# Fitting a minibinder to a plant UFM1 ligase-like protein

The surface our binder covers is mostly helical, with aromatic and aliphatic side chains lying among charged ones. It belongs to an E3 UFM1-protein ligase 1-like N-terminal domain-containing protein from rosids, and our 64-residue minibinder lays two helices against it.

Here is the target: MVVHVQLRDEILAKVRKLGRVSLIDLADATAVDLYHVEKQARPIFVDDAGLMLIQGEIISQWYWDNIAEEINERLQEYCHIALAEIASQLQVGSELVASILEARLGKLVKGRLEGGQLYTPAYVARVTAMVGGAARGITVAA

And here is the starting binder: MREAIERREDLLAIYGRGARGYRERARESGDEREAEEFRQASRKYLSLWFKTLLEYFELKEAAQ

The two are predicted to dock like this:
């Protein structure tokens, strides 16, 4: 009983502090088997819609909001980003990243997401102008 | 080292709070000039947060 209460409080504290907690890492650090850690974690995210349990991790919506905003800053600077690179850096699956960013398109992320690529209208316009110019022979004048 | 990992955890908390706090202040502001100042502050903390996050993952992977 006491061990279960202390573990739940530690999970809550870590997710509030860091936005993301690995239940596997926590199980190892506390010498409590993963089954019991996961059992203590389930009521936490049922009680708080701002949390999700994914593949042995509890992750907050604010963690993903921060990620989305940073990705948008980079997107506006570079005009396109491959989601696979982001997923690798964050040590999560590409499908999860795509889902998280898709939910935030038009809000925190100003761009389009297709085929694992995130890009801006400016990128599309630039590529379209380059193709149109080449097709019309505009580049011959240069 | 575990000390380097714990230091990054503390920084993530500080920078993450800064990013979220200024984001909320910008959203609540009725003055566009003030809101932009808050957004700029939020972006500075966000950049530090993300940099620290990647360092944190590198340290945790090396500690395996």
């Amino acid at each position: 009983m006491v061990v279960h209460v202390q573990l739940r409080d530690e999970i809550l504290a870590k997710v509030r502090k860091l936005g993301r907690v690995s239940l596997i890492d926590l199980a190892d650090a506390t010498a409590v088997d993963l089954y019991h850690v996961e059992k203590q974690a389930r009521p936490i995210f049922v009680d708080d819609a701002g949390l999700m349990l994914i593949q042995g991790e509890i992750i907050s919506q604010w963690y993903w909001d921060n990620i989305a905003e940073e990705i948008n800053e980079r997107l506006q600077e570079y005009c396109h980003i491959a989601l696979a690179e982001i997923a690798s850096q964050l040590q999560v699956g590409s499908e999860l990243v795509a889902s998280i960013l898709e939910a935030r398109l038009g809000k925190l992320v100003k761009g389009r997401l297709e085929g694992g690529q995130l890009y801006t209208p400016a990128y599309v316009a630039r590529v379209t102008a380059m193709v149109g110019g080449a097709a019309r022979g505009i580049t011959v004048a240069a | 080292m575990r000390e380097a990992i714990e230091r990054r955890e503390d920084l993530l908390a500080i920078y993450g709070r800064g990013a979220r706090g200024y984001r909320e202040r910008a959203r609540e502001s009725g003055d566009e000039r003030e809101a932009e100042e808050f957004r700029q502050a939020s972006r500075k903390y966000l950049s530090l947060w993300f940099k620290t996050l990647l360092e944190y993952f590198e340290l945790k992977e090396a500690a395996q």

Every structure we discuss is a model, and every effect on binding is computed rather than measured. Edits are always to the binder.

## Ala13Gly

We begin in the binder's first helix, where Ala13 rests against target Lys17. Compared with the start, the glycine design is predicted to bind better. Gly13 hardly reaches the lysine, while binder Trp49 gains contact with target Trp62. Perhaps removing the methyl lets the helices settle differently. We keep Gly13.

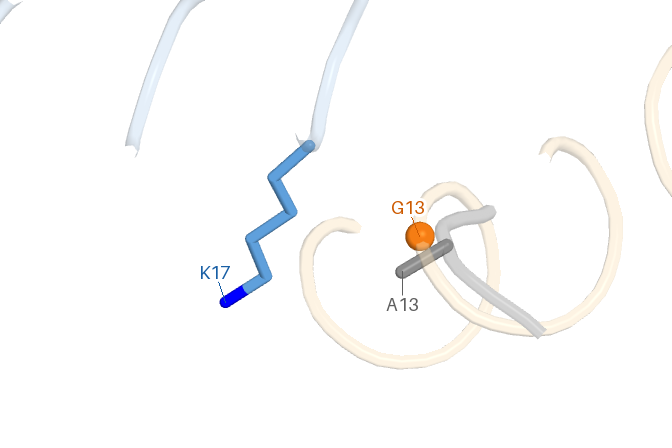
Ala13Gly beside target Lys17, with the old side chain in gray, the new in orange and target residues in blue. In every panel, a dashed line is a polar contact in that particular model; the text goes by what most predictions agree on, which may be fewer bonds.

## Glu61Phe

Glu61, late in the second helix, only brushes target Gln91. Phenylalanine here is modelled as unfavorable for binding. The ring lies against Gln91, but binder Phe57 loses target Leu90, so the new contact may cost a more useful one. Glu61 stays.

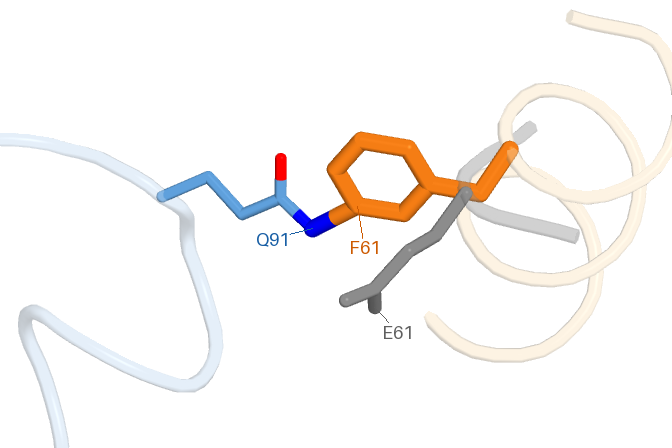
Glu61Phe beside target Gln91.

## Leu53Gln + Leu54His

These second-helix leucines touch target Tyr63 and Gln89, respectively. In silico, replacing both should lower affinity sharply. Gln53 still meets Tyr63, but His54 has no stable partner, and binder Arg43 loses its salt bridge to target Glu73. Making both positions polar may weaken a hydrophobic patch. We retain the leucines.

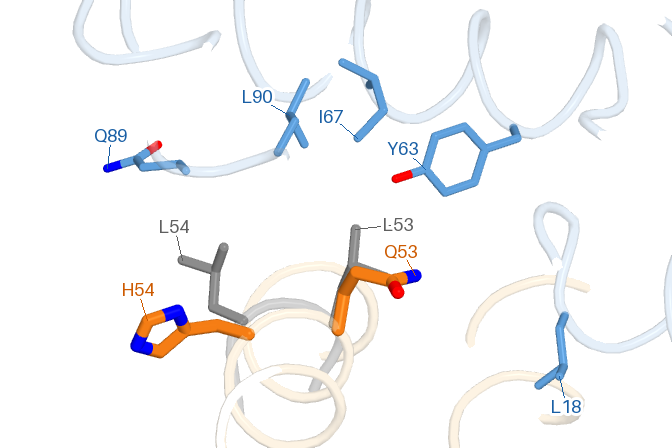
Leu53Gln + Leu54His among target Leu18, Tyr63, Ile67, Gln89 and Leu90.

## Trp49Thr

Trp49, in the second helix, spans target Trp62, Tyr63, Asn66 and Ile67. Against the best design so far, the threonine variant's computed binding is far worse. It cannot be placed reliably on the target, presumably because a small side chain cannot replace the broad indole ring. Tryptophan stays.

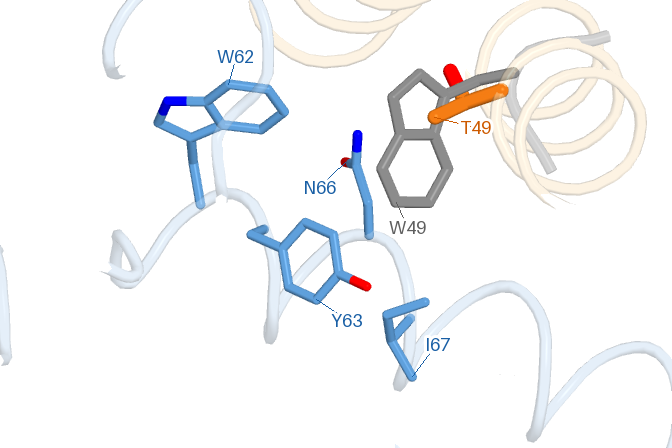
Trp49Thr laid onto the earlier design's pose, with target Trp62, Tyr63, Asn66 and Ile67.

## Arg17Gln + Phe57Leu

Binder Arg17, in the first helix, has no lasting target contact; Phe57, in the second, touches the target's Arg20, Leu90 and Gln91. The pair is predicted to favor binding. Gln17 also lacks a partner, while Leu57 holds Leu90 and makes a backbone hydrogen bond with Gln91. Binder Glu61 now hydrogen-bonds to Gln91 too, although binder Glu9 loses a salt bridge to target Lys14. Leucine may fit this corner more easily, but we cannot separate the edits. Both go forward.

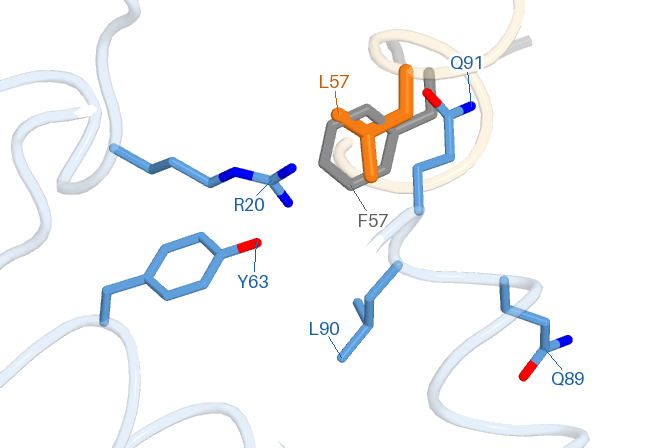
Phe57Leu among target Arg20, Tyr63, Gln89, Leu90 and Gln91.

## Arg20Lys + Leu46Ile

The binder's own Arg20, in the first helix, leans on target Trp62, and Leu46, in the second, covers target Asn66, Glu69 and Glu70. In silico, these edits should leave affinity about the same. Both new residues keep those partners, as we might expect when charge and hydrophobic character are conserved. We adopt neither.

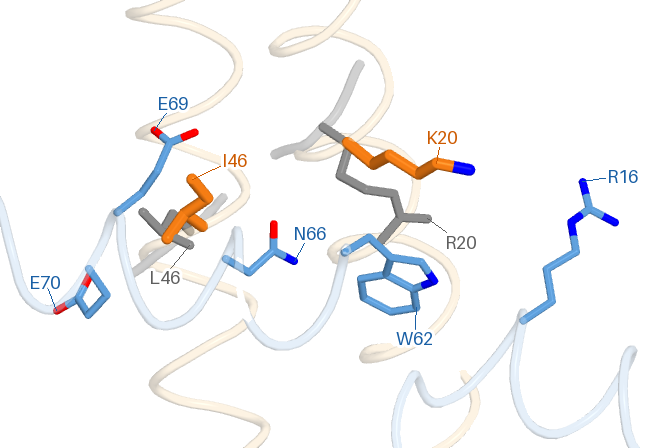
Arg20Lys + Leu46Ile with target Arg16, Trp62, Asn66, Glu69 and Glu70.

## Leu57Asp + Glu58Ile

Leu57 engages target Leu90 and Gln91, while its neighbor Glu58 grazes Gln91. Set beside the best design so far, this one is predicted to bind worse. Asp57 forms a salt bridge with target Arg20 but gives up leucine's contacts, and Ile58 finds no steady partner. The charge pair may not repay the lost packing. We drop both edits.

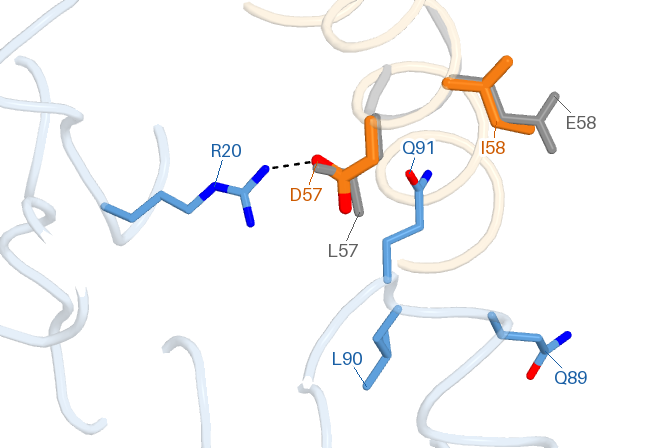
Leu57Asp + Glu58Ile near target Arg20, Gln89, Leu90 and Gln91.

## Leu53Gln + Leu57Ile

Leu53 sits against target Tyr63, and Leu57 against target Leu90 and Gln91. This combination is modelled as roughly neutral for binding. Gln53 keeps Tyr63, and Ile57 touches both Leu90 and Gln91. Since glutamine is tolerated here, the earlier loss with Leu53Gln + Leu54His probably reflects the histidine or that particular pairing. Neither edit is kept.

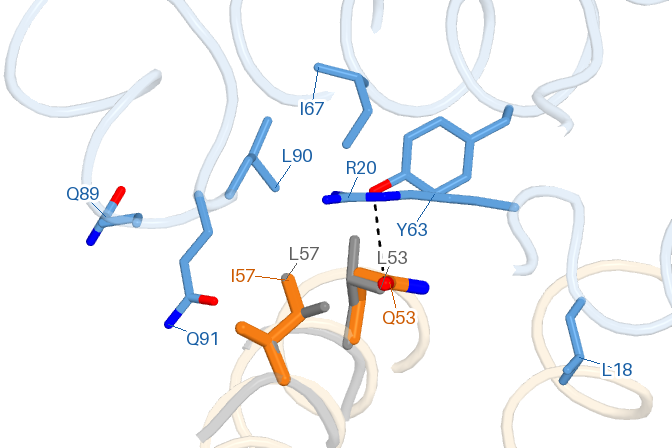
Leu53Gln + Leu57Ile with target residues including Tyr63, Leu90 and Gln91.

## Trp49Ala + Leu54Phe

Trp49 covers the patch around target Trp62 and Tyr63, and Leu54 meets target Gln89. In silico, the pair should greatly reduce affinity. No dependable bound arrangement emerges. Given the threonine result, losing the indole is the likely cause, though Phe54 could contribute. We discard both.

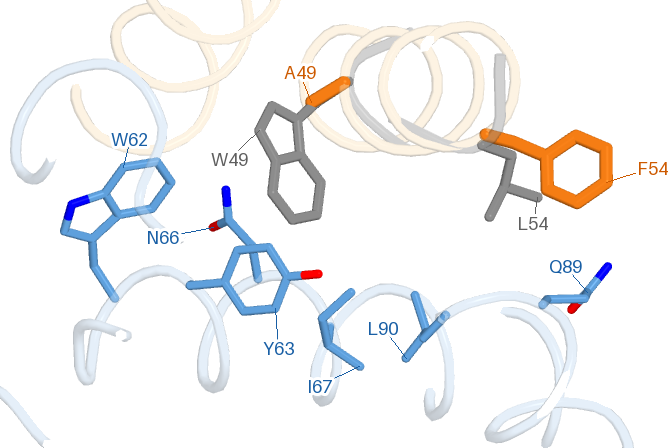
Trp49Ala + Leu54Phe laid onto the earlier design's pose, with target Trp62, Tyr63, Asn66, Ile67, Gln89 and Leu90.

## Glu58Ala

Glu58 makes only glancing contact with target Gln91. When we compare the alanine variant with the best design so far, predicted binding is about equal. Ala58 is just as peripheral, suggesting that this side chain contributes little. We leave Glu58 in place.

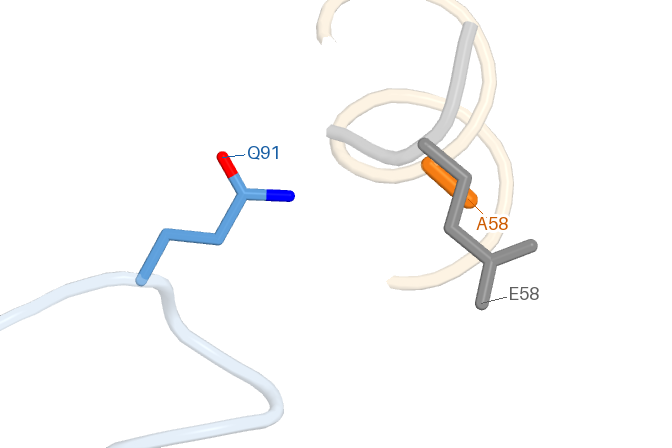
Glu58Ala beside target Gln91.

## Arg20Phe + Glu61Val

Binder Arg20 lies on target Trp62, and Glu61 hydrogen-bonds to target Gln91. Together, these edits are predicted to be unfavorable for binding. Phe20 makes no lasting contact, and valine's side chain cannot supply the hydrogen bond. Either loss could matter, and we keep neither edit.

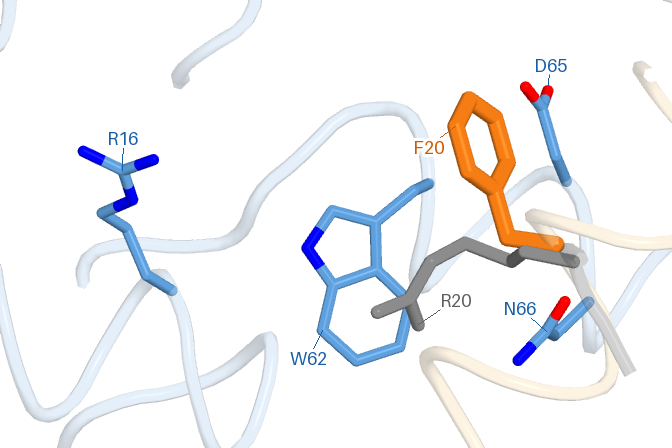
Arg20Phe near target Arg16, Trp62, Asp65 and Asn66.

## Glu9Pro + Glu61Ser

Glu9, early in the first helix, rests on target Leu18, while Glu61 bonds to target Gln91. In silico, this pair should weaken affinity considerably. Pro9 only skims target Lys17 and Leu18, and Ser61 scarcely reaches Gln91. Proline, lacking a backbone amide hydrogen, may also disturb the helix. Both glutamates stay.

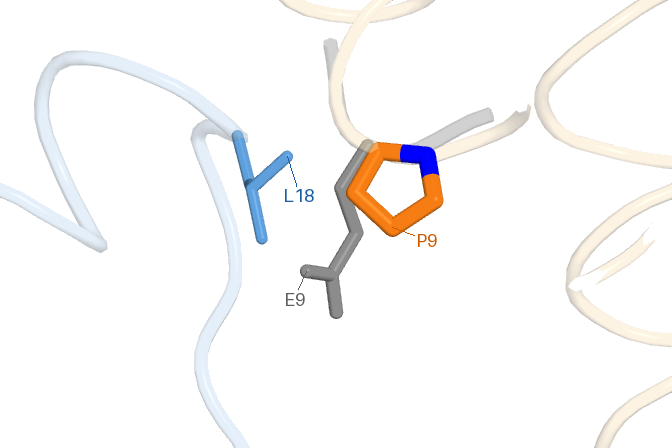
Glu9Pro beside target Leu18.

## Arg20His

Now binder Arg20, the partner of target Trp62, changes alone. Weighed against the best design so far, its modelled binding is about equivalent. His20 keeps Trp62, and binder Arg23 adds contact with target Asp65. Apparently histidine, like lysine, can supply this packing. We stay with arginine.

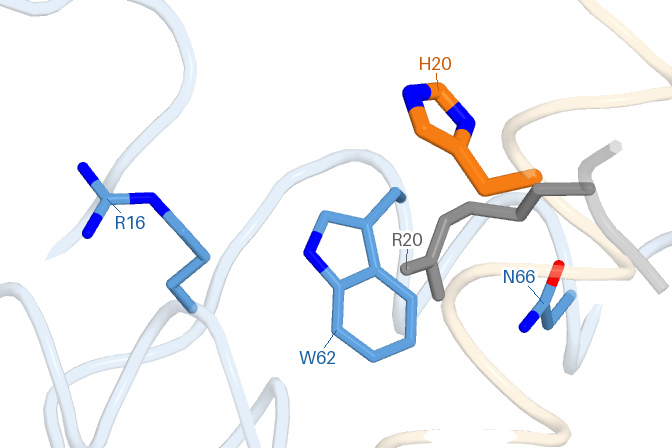
Arg20His near target Arg16, Trp62 and Asn66.

## Arg23Gln + Phe50Glu

From the first helix, Arg23 hydrogen-bonds to target Asn66 and forms a salt bridge with target Glu69. From the second, Phe50 lies across target Ile67, Glu70 and Arg74. The edits are predicted to be strongly unfavorable for binding. The binder finds no convincing placement. Removing a positive charge and swapping a ring for an acid plausibly both clash with this glutamate-rich helix. Neither is retained.

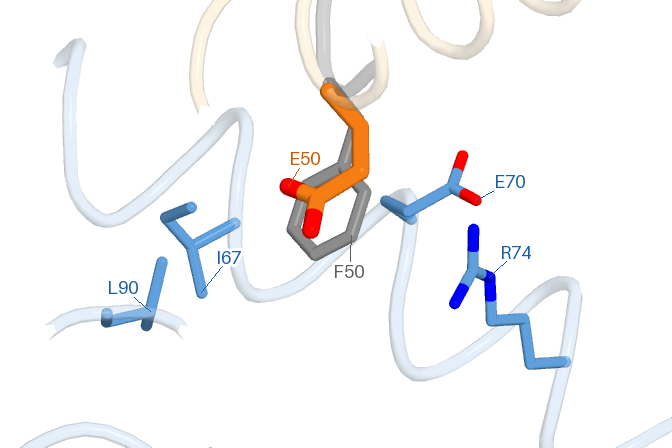
Phe50Glu laid onto the earlier design's pose, with target Ile67, Glu70, Arg74 and Leu90.

## Leu54Arg + Glu61Arg

Leu54 touches target Gln89, and Glu61 bonds to target Gln91. In silico, arginines here should hardly alter affinity. Arg54 only grazes Gln89, while Arg61 lies against Gln91. So neither the leucine's packing nor the glutamate's hydrogen bond seems indispensable, although the edits might offset each other. We take neither forward.

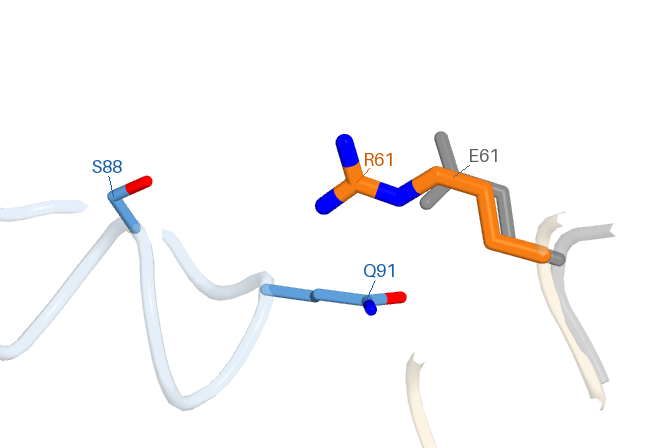
Glu61Arg near target Ser88 and Gln91.

## Glu9Asp + Arg23Met

Glu9 contacts target Leu18, and Arg23 links to target Asn66 and Glu69. Relative to the best design so far, this variant is expected to bind far worse. Its position on the target is uncertain. Methionine cannot reproduce arginine's salt bridge, a plausible cause, but the shorter Asp9 may share responsibility. We set both aside.

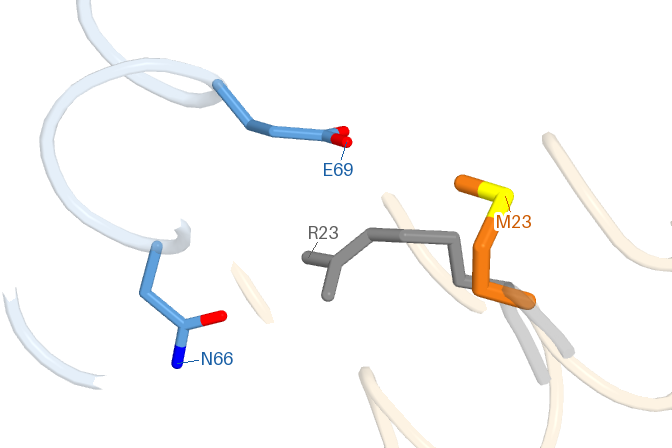
Arg23Met laid onto the earlier design's pose, with target Asn66 and Glu69.

## Gly13Gln + Arg23Tyr

Gly13 scarcely meets target Lys17, while Arg23 holds target Asn66 and Glu69. This pair is computed to be very unfavorable for binding. Gln13 now presses on Lys17, Tyr23 has no stable partner, and the binder shifts, losing the bond from its Glu61 to target Gln91. Added bulk at 13 and lost charge at 23 could both contribute. Neither goes forward.

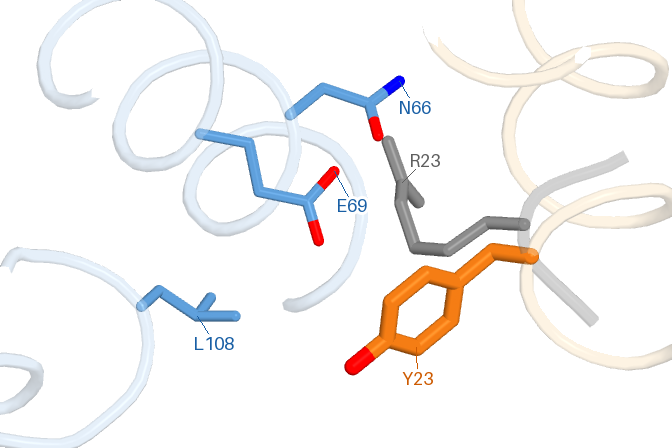
Arg23Tyr near target Asn66, Glu69 and Leu108.

## Glu9Asp + Leu46Tyr

Glu9 lies against target Leu18, and Leu46 against target Asn66, Glu69 and Glu70. In silico, these edits should lower affinity substantially. Tyr46 hydrogen-bonds to Asn66, while binder Arg23 loses its own bond there. Asp9 only brushes the target, and binder Asp10 and Leu12 lose target Lys17 and Leu18, respectively. Tyrosine may crowd the interface, aspartate may loosen the first helix, or both. We reject the pair.

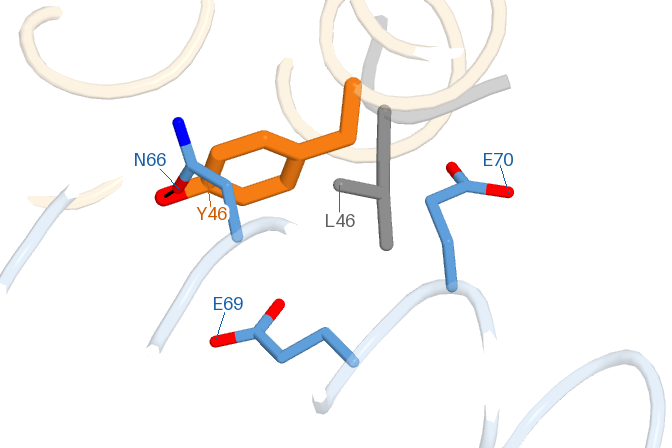
Leu46Tyr with target Asn66, Glu69 and Glu70.

## Asp31Ser + Leu46Ala

Asp31 sits in the binder's loop without a regular target partner; Leu46 covers target Asn66, Glu69 and Glu70. Compared with the best design so far, this one is predicted to bind better. Ser31 remains unengaged, and Ala46 only skims leucine's partners. However, binder Arg23 gains packing against target Asp65 and Leu108, and binder Ser42 hydrogen-bonds to Glu69. A smaller residue may let its neighbors approach, though the loop edit could also help. We keep both.

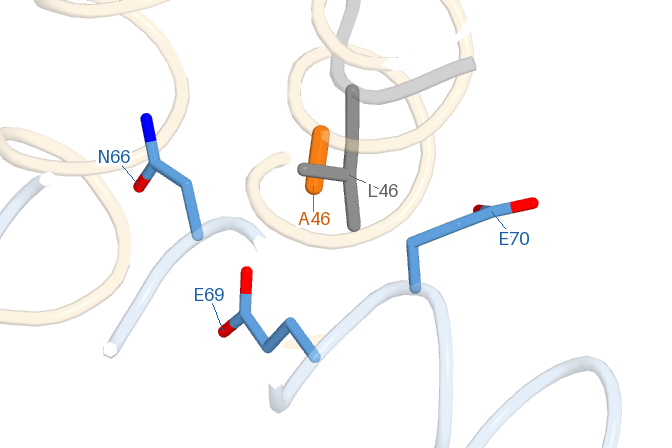
Leu46Ala with target Asn66, Glu69 and Glu70.

## Ala13Gly + Arg17Gln + Asp31Ser + Leu46Ala + Phe57Leu

These edits together give our best design overall. It is predicted to bind far better than the start, with a confidently modelled interface.

Here is its sequence: MREAIERREDLLGIYGQGARGYRERARESGSEREAEEFRQASRKYASLWFKTLLEYLELKEAAQ

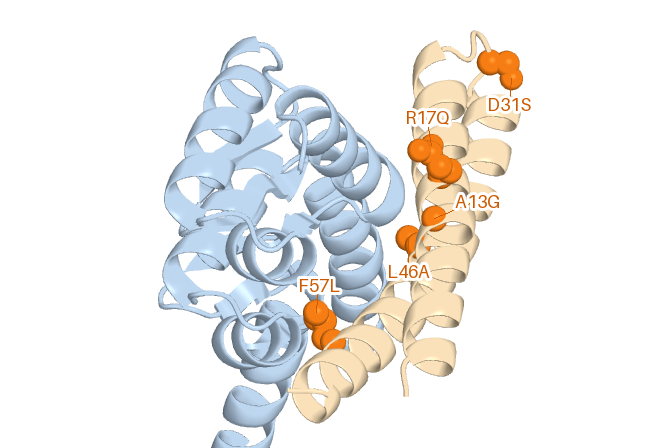
The whole final complex, with the target pale blue, the binder pale orange and side chains that differ from the start as orange spheres.

So what does this target want? The predictions favor an aromatic center, with binder Trp49 across target Trp62, Tyr63, Asn66 and Ile67, and binder Phe50 alongside. They also favor binder Arg23, whose long, positive side chain reaches target Asn66 and Glu69. Every design replacing one of these has much poorer predicted binding, though only Trp49 is changed alone.

Around that center, the favored binder has glycine at 13, alanine at 46 and an aliphatic residue at 57 against target Leu90; the last two preferences come from paired edits. Binder Glu9 and Leu12 cover target Leu18. Binder Asp10, Arg43 and Lys60 form salt bridges with target Lys17, Glu73 and Asp25, respectively, though no edit tests them. There is some latitude in the binder for lysine or histidine at 20, glutamine at 53, alanine at 58, and arginines at 54 and 61 together.

The predictions argue against shrinking Trp49 or putting phenylalanine at 61. With less certainty, because the edits come in pairs, they discourage acids at 50 and 57, proline or aspartate at 9, phenylalanine at 20, histidine at 54, glutamine at 13 and tyrosine at 46. Overall, they favor keeping the aromatic center and its neighboring arginine, and leaving them room to reach the target.